The target is heme oxygenase from Hyphomicrobiales.

Target sequence: MTTSLRRFQLRERTAAAHAMVDAAIGDFTSLDNYRRYLTSLYRFRAPLEADLSADWSAVLGRWRPAAVADELRLDMIDLGVELPALERRGTPIGACDLLGTLYVLEGSSLGAQLLYKRARELGLSANYGARHLARQCARLKDWRAFLDILEADGQFDIEAATLASLSTFAAAASAFGARA

Starting nanobody, numbered sequentially along the chain: DVQLVESGGGLVQAGGSLRLSCAASGFTFSDYEMYWGRQAPGKGREWVSGITASGRHSAYASSVKGRFTISRDNAKNTLYLQMNNLKPEDTALYYCVKEEYIFSSVGFIPRAYDYWGQGTQVTVSS

Computed backbone of the complex, before any changes:
């Protein structure tokens, strides 16, 4: 009966999956934990960012999502973390899946401020070990831009977007939790 | 401290109009989506309308679409609800609502919850 903005609908529909990912991430109290976080984040983001490199301007206009895979690779090199083999799914991100996938990826930039503070407590910085976090910090402007795109899309399908968001959260949970 | 102070409620006859205002403080208003919610006597809270941080897009509950208009003035940190063609079933306590992010416990994505103001009473008589 009550109709809310599409972002609110996605938040409600994916809350349980979101909580599972939060529980899986762990903490940044040691460099070993941070190295595990880098490996897991790279496994999660690199394949998705490769799919997102396609031309989505018909939906996104001039706005582009955060892309941090290059910064992650440099951070991993700094900390002696070997790049893992990446598992790729046979199905690339489709047009119906784009906004639901981006809901998760752009939302994850909101958390980067706390994570970056934790990384700095370990002695890391925008020039060593924490480039990806520094790039993601202070992202409320880009989150707002994404939300306007989400609400403006004429082909938006809440069911398809929900399934894409849930799939993206599941990929994150797998990357952060299944490799313990 | 986040504060949301609603005003503009009152008693109005069916078919009448009211304009609600919400003065926001304690946060950067222009960074947040904002909502109106309401609670009728003896019923649960329901969402009425929402508006993006930029003000460019809005959504409405089906029961109010075409009669209510949400808007915001980011320079004045104020959210508005223009209510036209009011019906007795619109009688409720109306709340300004802000999504709040919890950054202190977040790993991957910040958790969010809804912060509800104090409310302003709208009573529509037949």
């Amino acid at each position: 009966m009550t109709t809310s903005l599409r972002r609110f609908q996605l938040r409600e529909r994916t809350a349980a999956a979101h909580a599972m990912v939060d529980a899986a991430i762990g903490d940044f109290t040691s460099l070993d934990n941070y190295r595990r976080y880098l490996t897991s984040l790279y496994r999660f983001r690199a394949p998705l960012e490769a799919d997102l490199s396609a031309d989505w301007s018909a939906v996104l206009g001039r706005w582009r999502p955060a892309a941090v895979a290059d910064e992650l690779r440099l951070d991993m090199i700094d900390l002696g973390v070997e790049l893992p083999a990446l598992e790729r799914r046979g199905t690339p991100i489709g047009a119906c899946d784009l906004l639901g996938t981006l809901y998760v990826l752009e939302g994850s930039s909101l958390g980067a401020q706390l994570l970056y503070k934790r990384a700095r407590e370990l002695g890391l910085s925008a020039n060593y070990g924490a480039r990806h976090l520094a790039r993601q910090c202070a992202r409320l402007k880009d989150w707002r831009a994404f939300l306007d795109i989400l609400e403006a899309d004429g082909q938006f399908d809440i069911e398809a977007a929900t399934l894409a968001s849930l799939s993206t959260f599941a990929a994150a949970a797998s990357a952060f939790g299944a490799r313990a | 401290d986040v504060q949301l102070v609603e005003s503009g409620g009152g008693l109005v006859q069916a078919g009448g109009s009211l304009r609600l205002s919400c003065a926001a403080s304690g946060f950067t208003f222009s960074d947040y989506e904002m909502y109106w919610g309401r609670q009728a006597p003896g019923k649960g809270r329901e969402w009425v309308s929402g508006i993006t941080a930029s003000g460019r897009h809005s959504a409405y509950a089906s029961s109010v679409k075409g009669r209510f208009t949400i808007s915001r003035d980011n320079a004045k940190n104020t959210l508005y609800l223009q209510m036209n063609n009011l019906k007795p079933e619109d009688t409720a306590l109306y709340y300004c609502v802000k999504e709040e992010y919890i950054f202190s416990s977040v790993g991957f994505i910040p958790r969010a919850y809804d912060y509800w103001g104090q409310g302003t009473q709208v009573t529509v008589s037949s």

All structures and binding outcomes here are computational estimates, and none has been measured.

The first mutant changes Asp31 to Asn, Tyr113 to Leu and Asp114 to Gln. Asp31 rests on target Leu140, while Tyr113 grazes target Arg11 and Asp114 forms a salt bridge with it. With these installed, the nanobody is predicted to prove a far inferior binder. No reliable pose emerges, and removing two negative charges near an arginine-rich surface may be responsible.

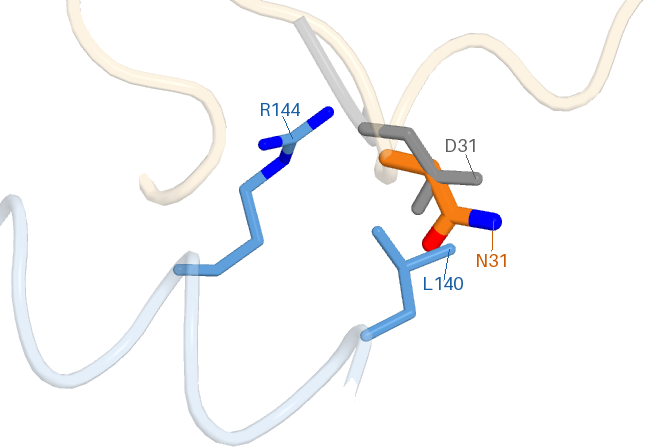
Asp31 to Asn beside target Leu140 and Arg144, with the old side chain gray, the new one orange and target residues blue. Only one of the repeated predictions is pictured each time, with dashes for its possible hydrogen bonds; the discussion ignores those that don't recur across predictions.

The next mutant combines Tyr35 to His, Ala53 to Leu, Tyr101 to Phe and Phe108 to Val. The original residues respectively touch target Leu5 and Phe8, touch target Arg144, hydrogen-bond to target Arg7, and fill a target pocket including Val21, Ile25, Phe44 and Phe176. Once these are in the sequence, predicted affinity is much lower. The complex cannot be modelled confidently, perhaps partly because valine underfills the pocket.

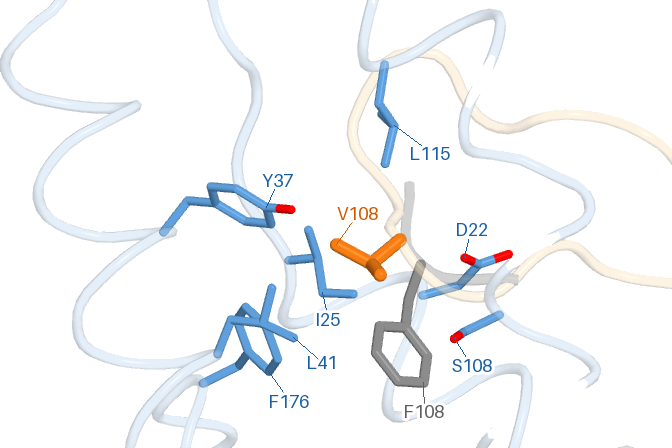
Phe108 to Val among target Ile25, Ser108, Leu115 and Phe176.

Phe103 to Leu replaces a CDR3 ring lying against target Leu110. The modelled complex binds less tightly than that of the best design so far, still the starting nanobody. Leucine only brushes target Leu114, suggesting that it lacks the ring's reach.

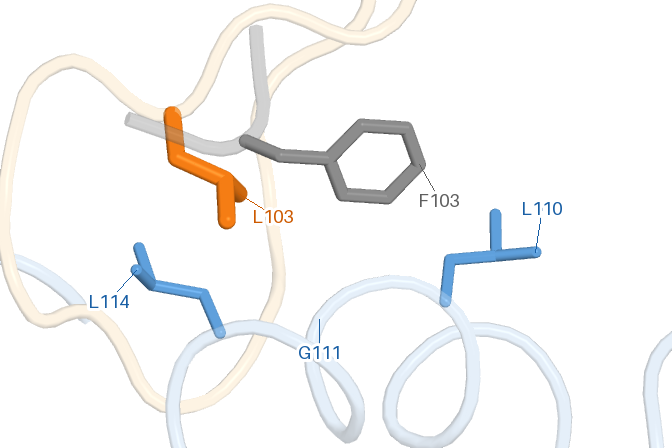
Phe103 to Leu near target Leu110, Gly111 and Leu114.

Arg111 to Thr shortens a CDR3 residue that skims target His18 and Asp22. The prediction is that this leaves the nanobody binding about as tightly. Threonine stays marginally in touch with Asp22, so the arginine apparently contributes little here. The substitution is not kept.

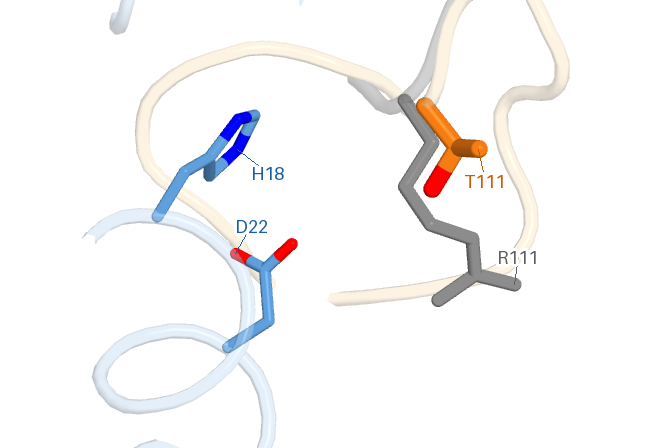
Arg111 to Thr beside target His18 and Asp22.

Glu99 to Met, Tyr101 to Phe, Ser104 to His and Arg111 to Asn all fall in CDR3. Glu99 pairs with target Arg7 and Arg11, Tyr101 hydrogen-bonds to that Arg7, and the other two are peripheral. So altered, the nanobody is expected to be a far poorer binder. It finds no dependable pose, plausibly because methionine and phenylalanine cannot make those polar bonds.

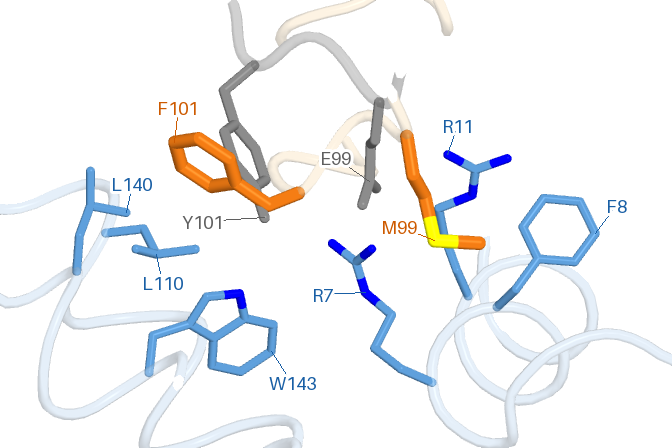
Tyr101 to Phe and Glu99 to Met near target Arg7, Arg11 and Trp143, with the mutant laid onto the earlier pose.

His57 to Asn comes with Ile109 to Phe. His57, in CDR2, hydrogen-bonds to the backbone of target Asp148, and Ile109, in CDR3, sits against target His18, Gly107, Ser108 and Phe169. With both present, computed affinity is higher, and this becomes the best design so far. Asn57 also bonds to Asp148, while Phe109 adds target Val21 and Val104. Fuller packing may explain the gain, though neither substitution is tested alone.

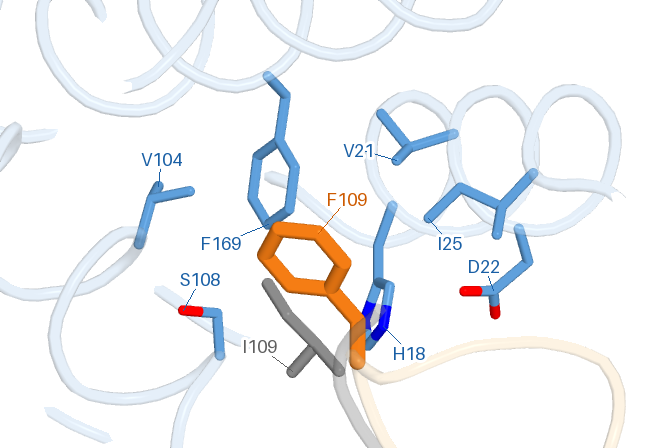
Ile109 to Phe among target His18, Val21, Val104 and Phe169.

Ser54 to Lys replaces a CDR2 residue that hydrogen-bonds to target Asp148. The mutant's complex is predicted to be far weaker than that of the best design so far. No convincing pose remains. Despite its complementary charge, lysine is probably too long for a site suited to a short hydroxyl.

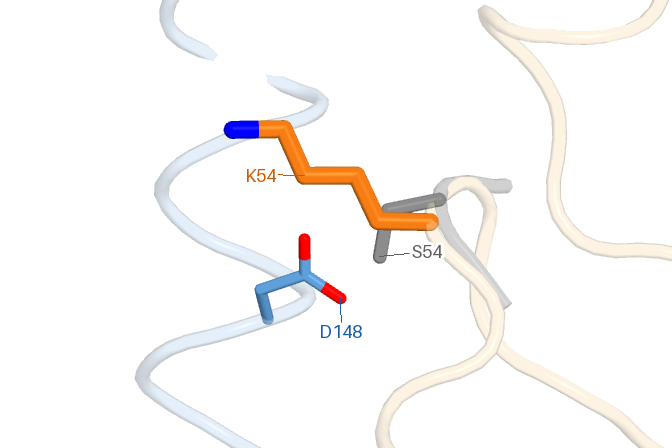
Ser54 to Lys beside target Asp148.

Another mutant carries Tyr35 to Ile, Gly50 to Tyr and Asn57 to Arg. Tyr35 covers target Leu5 and Phe8, Gly50 barely reaches that leucine, and Asn57 bonds to target Asp148. These probably leave the nanobody binding much less tightly. Arg57 gains a salt bridge with Asp148 and Tyr50 meets Leu5, but binder residues 33 and 35 lose that leucine, suggesting that the added bulk displaces existing packing.

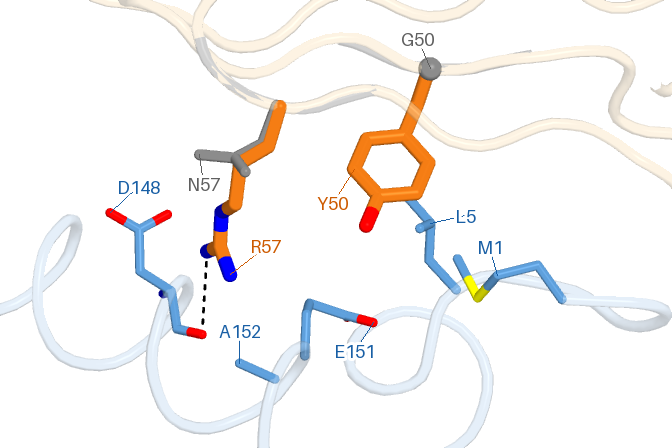
Asn57 to Arg and Gly50 to Tyr near target Leu5 and Asp148, with the old binder laid onto the new pose.

Asp114 to Gln, now alone, neutralizes a salt-bridge partner of target Arg11. With it installed, the nanobody is predicted to be a far inferior binder. Glutamine only grazes Arg11 and target Phe8, so the charge pair appears important. This substitution could by itself account for the first mutant's result.

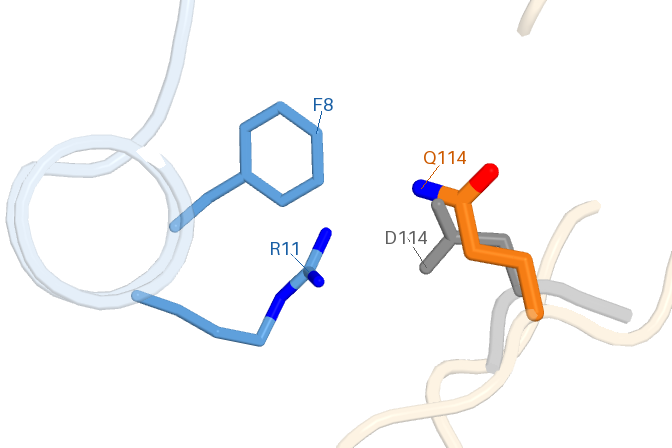
Asp114 to Gln beside target Phe8 and Arg11.

Ser54 to Asn, Ser58 to Ile, Glu99 to Ile and Ser104 to Phe come together. Ser54 bonds to target Asp148, Glu99 bridges target Arg7 and Arg11, and the other serines hardly engage. Once these are in place, expected affinity is much lower. The pose is too uncertain to read, but two polar anchors are altered at once.

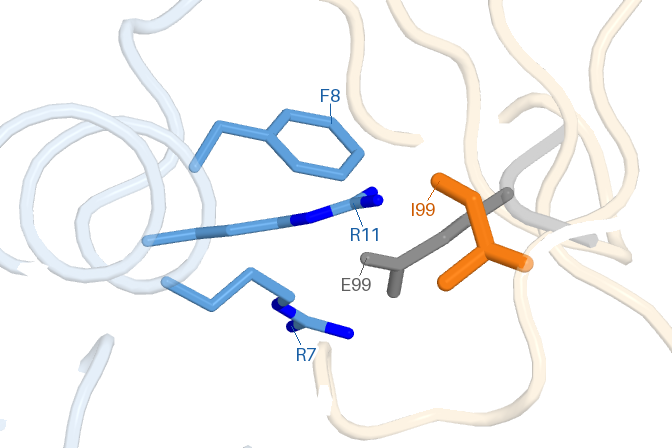
Glu99 to Ile near target Arg7, Phe8 and Arg11.

The following mutant has Ser54 to Gly, Ser105 to Leu, Val106 to Ser and Pro110 to Trp. The serines bond to target Asp148 and, through the backbone, target Arg118. Val106 skims target Asp22 and Ile25, and Pro110 lies on target Leu110 and Gly111. The modelled complex binds far less tightly than that of the best design so far. Gly54 loses its contact, and Trp110 takes over binder Phe109's backbone bond to target His18, suggesting a disturbed loop.

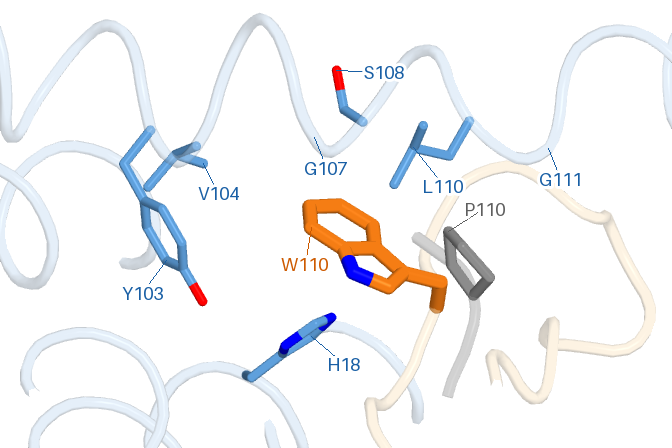
Pro110 to Trp among target His18, Gly107, Ser108 and Leu110.

Arg56 to Lys and Asn57 to Val replace two partners of target Asp148, while Ser104 to Thr and Val106 to Ser change lightly engaged CDR3 residues. Together they probably leave the nanobody binding less tightly. Both new hydroxyls bond to target Asp22, but binder positions 52, 56 and 57 lose their bonds to Asp148, which seems the greater cost.

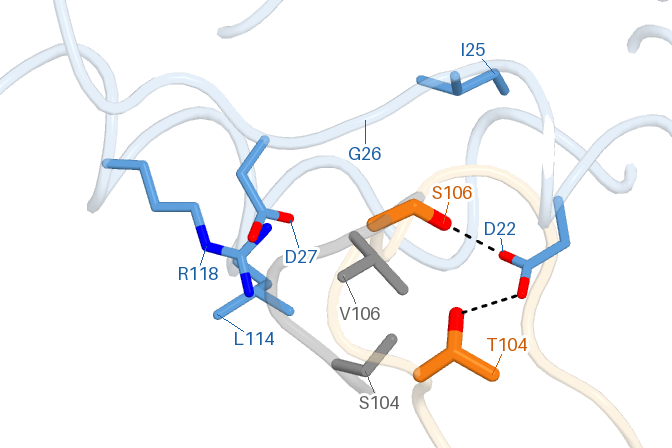
Val106 to Ser and Ser104 to Thr near target Asp22, Ile25 and Arg118.

Ser30 to Asp and Ala53 to Gly, both next to target Arg144, join Asn57 to Val at target Asp148 and Val106 to Gly near target Ile25. The result is predicted to be an inferior binder. Asp30 forms a salt bridge with Arg144, but Gly53 scarcely touches it and Val57 cannot bond to Asp148. These losses may outweigh the new pair.

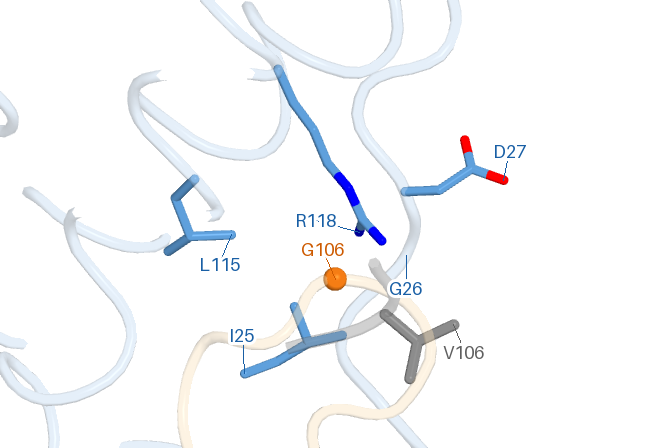
Val106 to Gly near target Ile25, Gly26 and Arg118.

Ser30 to Asp and Val106 to Ser, at those same loose contacts, now accompany Ser105 to Pro, where the backbone bonds to target Arg118. With all three, computed affinity is higher, and the mutant is carried forward. Asp30 makes a backbone bond with target Arg144, Pro105 retains the Arg118 bond, and binder Ser104 and Ser106 bond to target Asp22. Such contacts may pay off here because CDR2 is unaltered, and proline may stiffen the loop.

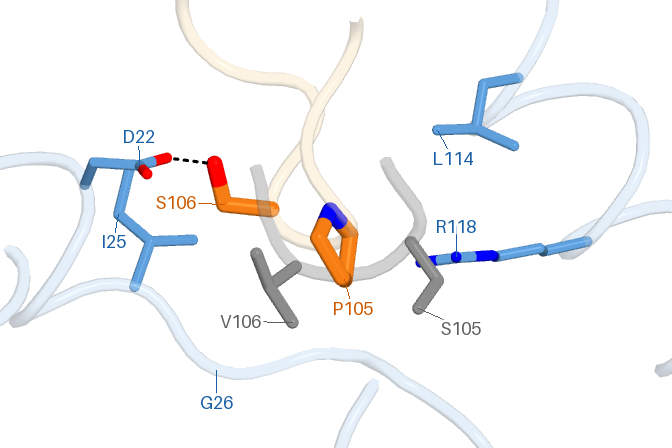
Val106 to Ser and Ser105 to Pro near target Asp22, Ile25 and Arg118.

Asn57 to Tyr, Pro105 to Ser, Phe109 to Ile and Tyr113 to Arg change residues meeting target Asp148, Arg118, the His18 pocket and, faintly, Arg11, respectively. This complex is predicted to bind less tightly than that of the best design so far. Binder positions 52 and 57 lose their bonds to Asp148, and Ile109 misses target Tyr103 and Gly107. Either loss could contribute.

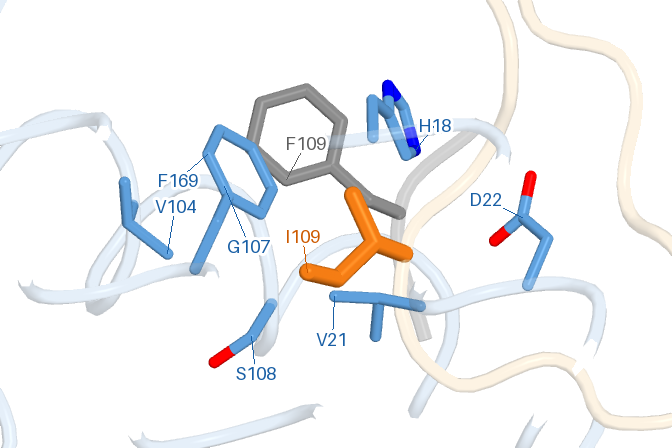
Phe109 to Ile among target His18, Val104, Gly107 and Phe169.

Glu33 to Ile replaces a CDR1 acid that touches target Leu5, Arg7 and Leu147 and lies close to target Glu151. It probably leaves the nanobody binding more tightly, and it is kept. Isoleucine preserves the packing and adds target Phe8. It likely suits this largely nonpolar patch while relieving repulsion from Glu151.

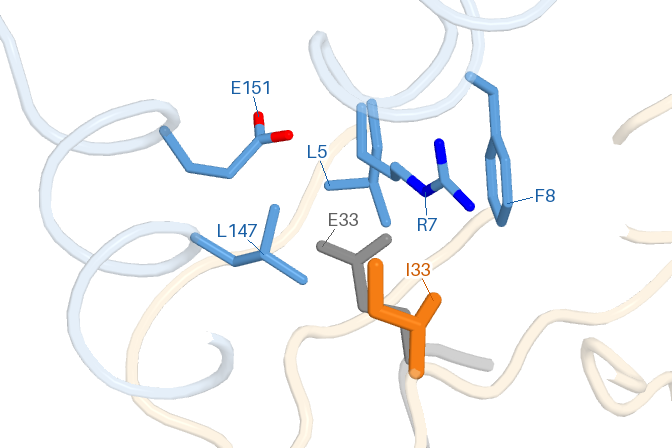
Glu33 to Ile among target Leu5, Arg7, Phe8, Leu147 and Glu151.

Asp31 to Phe and Ala53 to Pro alter neighbours of target Arg144, the aspartate now salt-bridged to it. They come with Pro105 to Val, at the bond to target Arg118, and Gly107 to Arg, which skims target Leu114 and Leu115. With these installed, the nanobody is predicted to be a superior binder, and all four stay. Phe31 packs against target Leu110, Trp143 and Arg144, whose salt bridge passes to binder Asp30. Pro53 adds target Leu147, Val105 covers Leu114, Leu115 and Arg118, and Arg107 meets target Asp22. Broader nonpolar contact is a plausible shared reason.

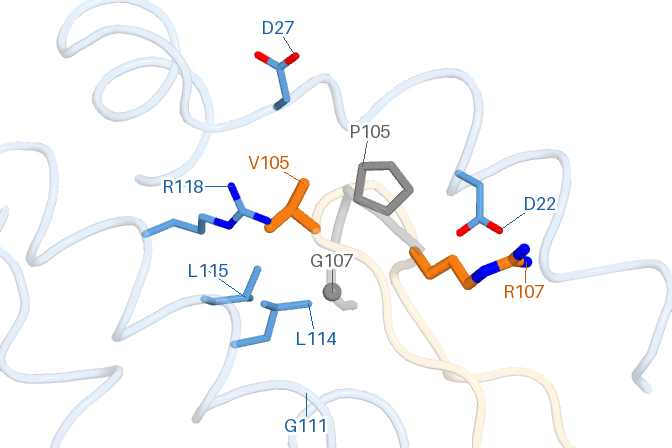
Pro105 to Val and Gly107 to Arg near target Asp22, Leu114, Leu115 and Arg118.

This is the best design overall, with a confidently modelled interface and predicted binding far stronger than at the start: DVQLVESGGGLVQAGGSLRLSCAASGFTFDFYIMYWGRQAPGKGREWVSGITPSGRNSAYASSVKGRFTISRDNAKNTLYLQMNNLKPEDTALYYCVKEEYIFSVSRFFPRAYDYWGQGTQVTVSS

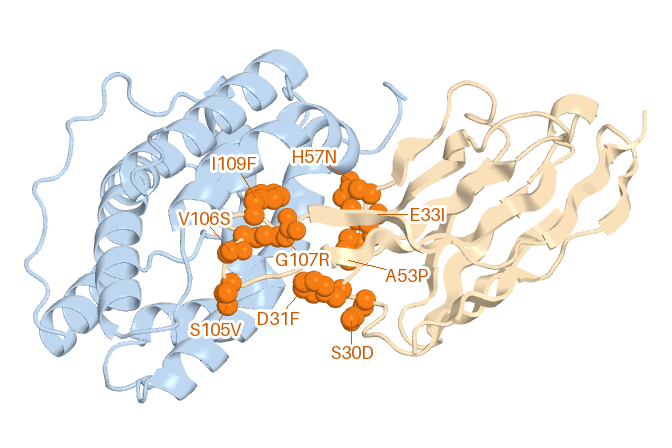
The final complex, with the target pale blue, the binder pale orange and side chains that differ from the start as orange spheres.

The predictions favor a binder that combines nonpolar packing with precise polar anchors. Aromatic rings at binder positions 108 and 109 fill the target pocket lined by His18, Val21, Phe44, Val104 and Phe169, and Phe103 covers target Leu110. Nonpolar residues also suit binder position 33, against target Leu5, Phe8 and Leu147, and apparently positions 31, 53 and 105.

The target's Arg7, Arg11 and Arg144 call for acids at binder positions 99, 114 and 30, with the clearest evidence at 114. Target Asp148 is best served by the binder's Thr52, Ser54, Arg56 and Asn57, and target Asp22 accommodates arginines at 107 and 111. The predictions disfavor neutralizing Asp114, lengthening Ser54, shrinking Phe103 or placing an acid beside target Glu151. Less directly, they argue against bulk at binder positions 50 and 110, and against trading the bonds around target Asp148 for contacts elsewhere.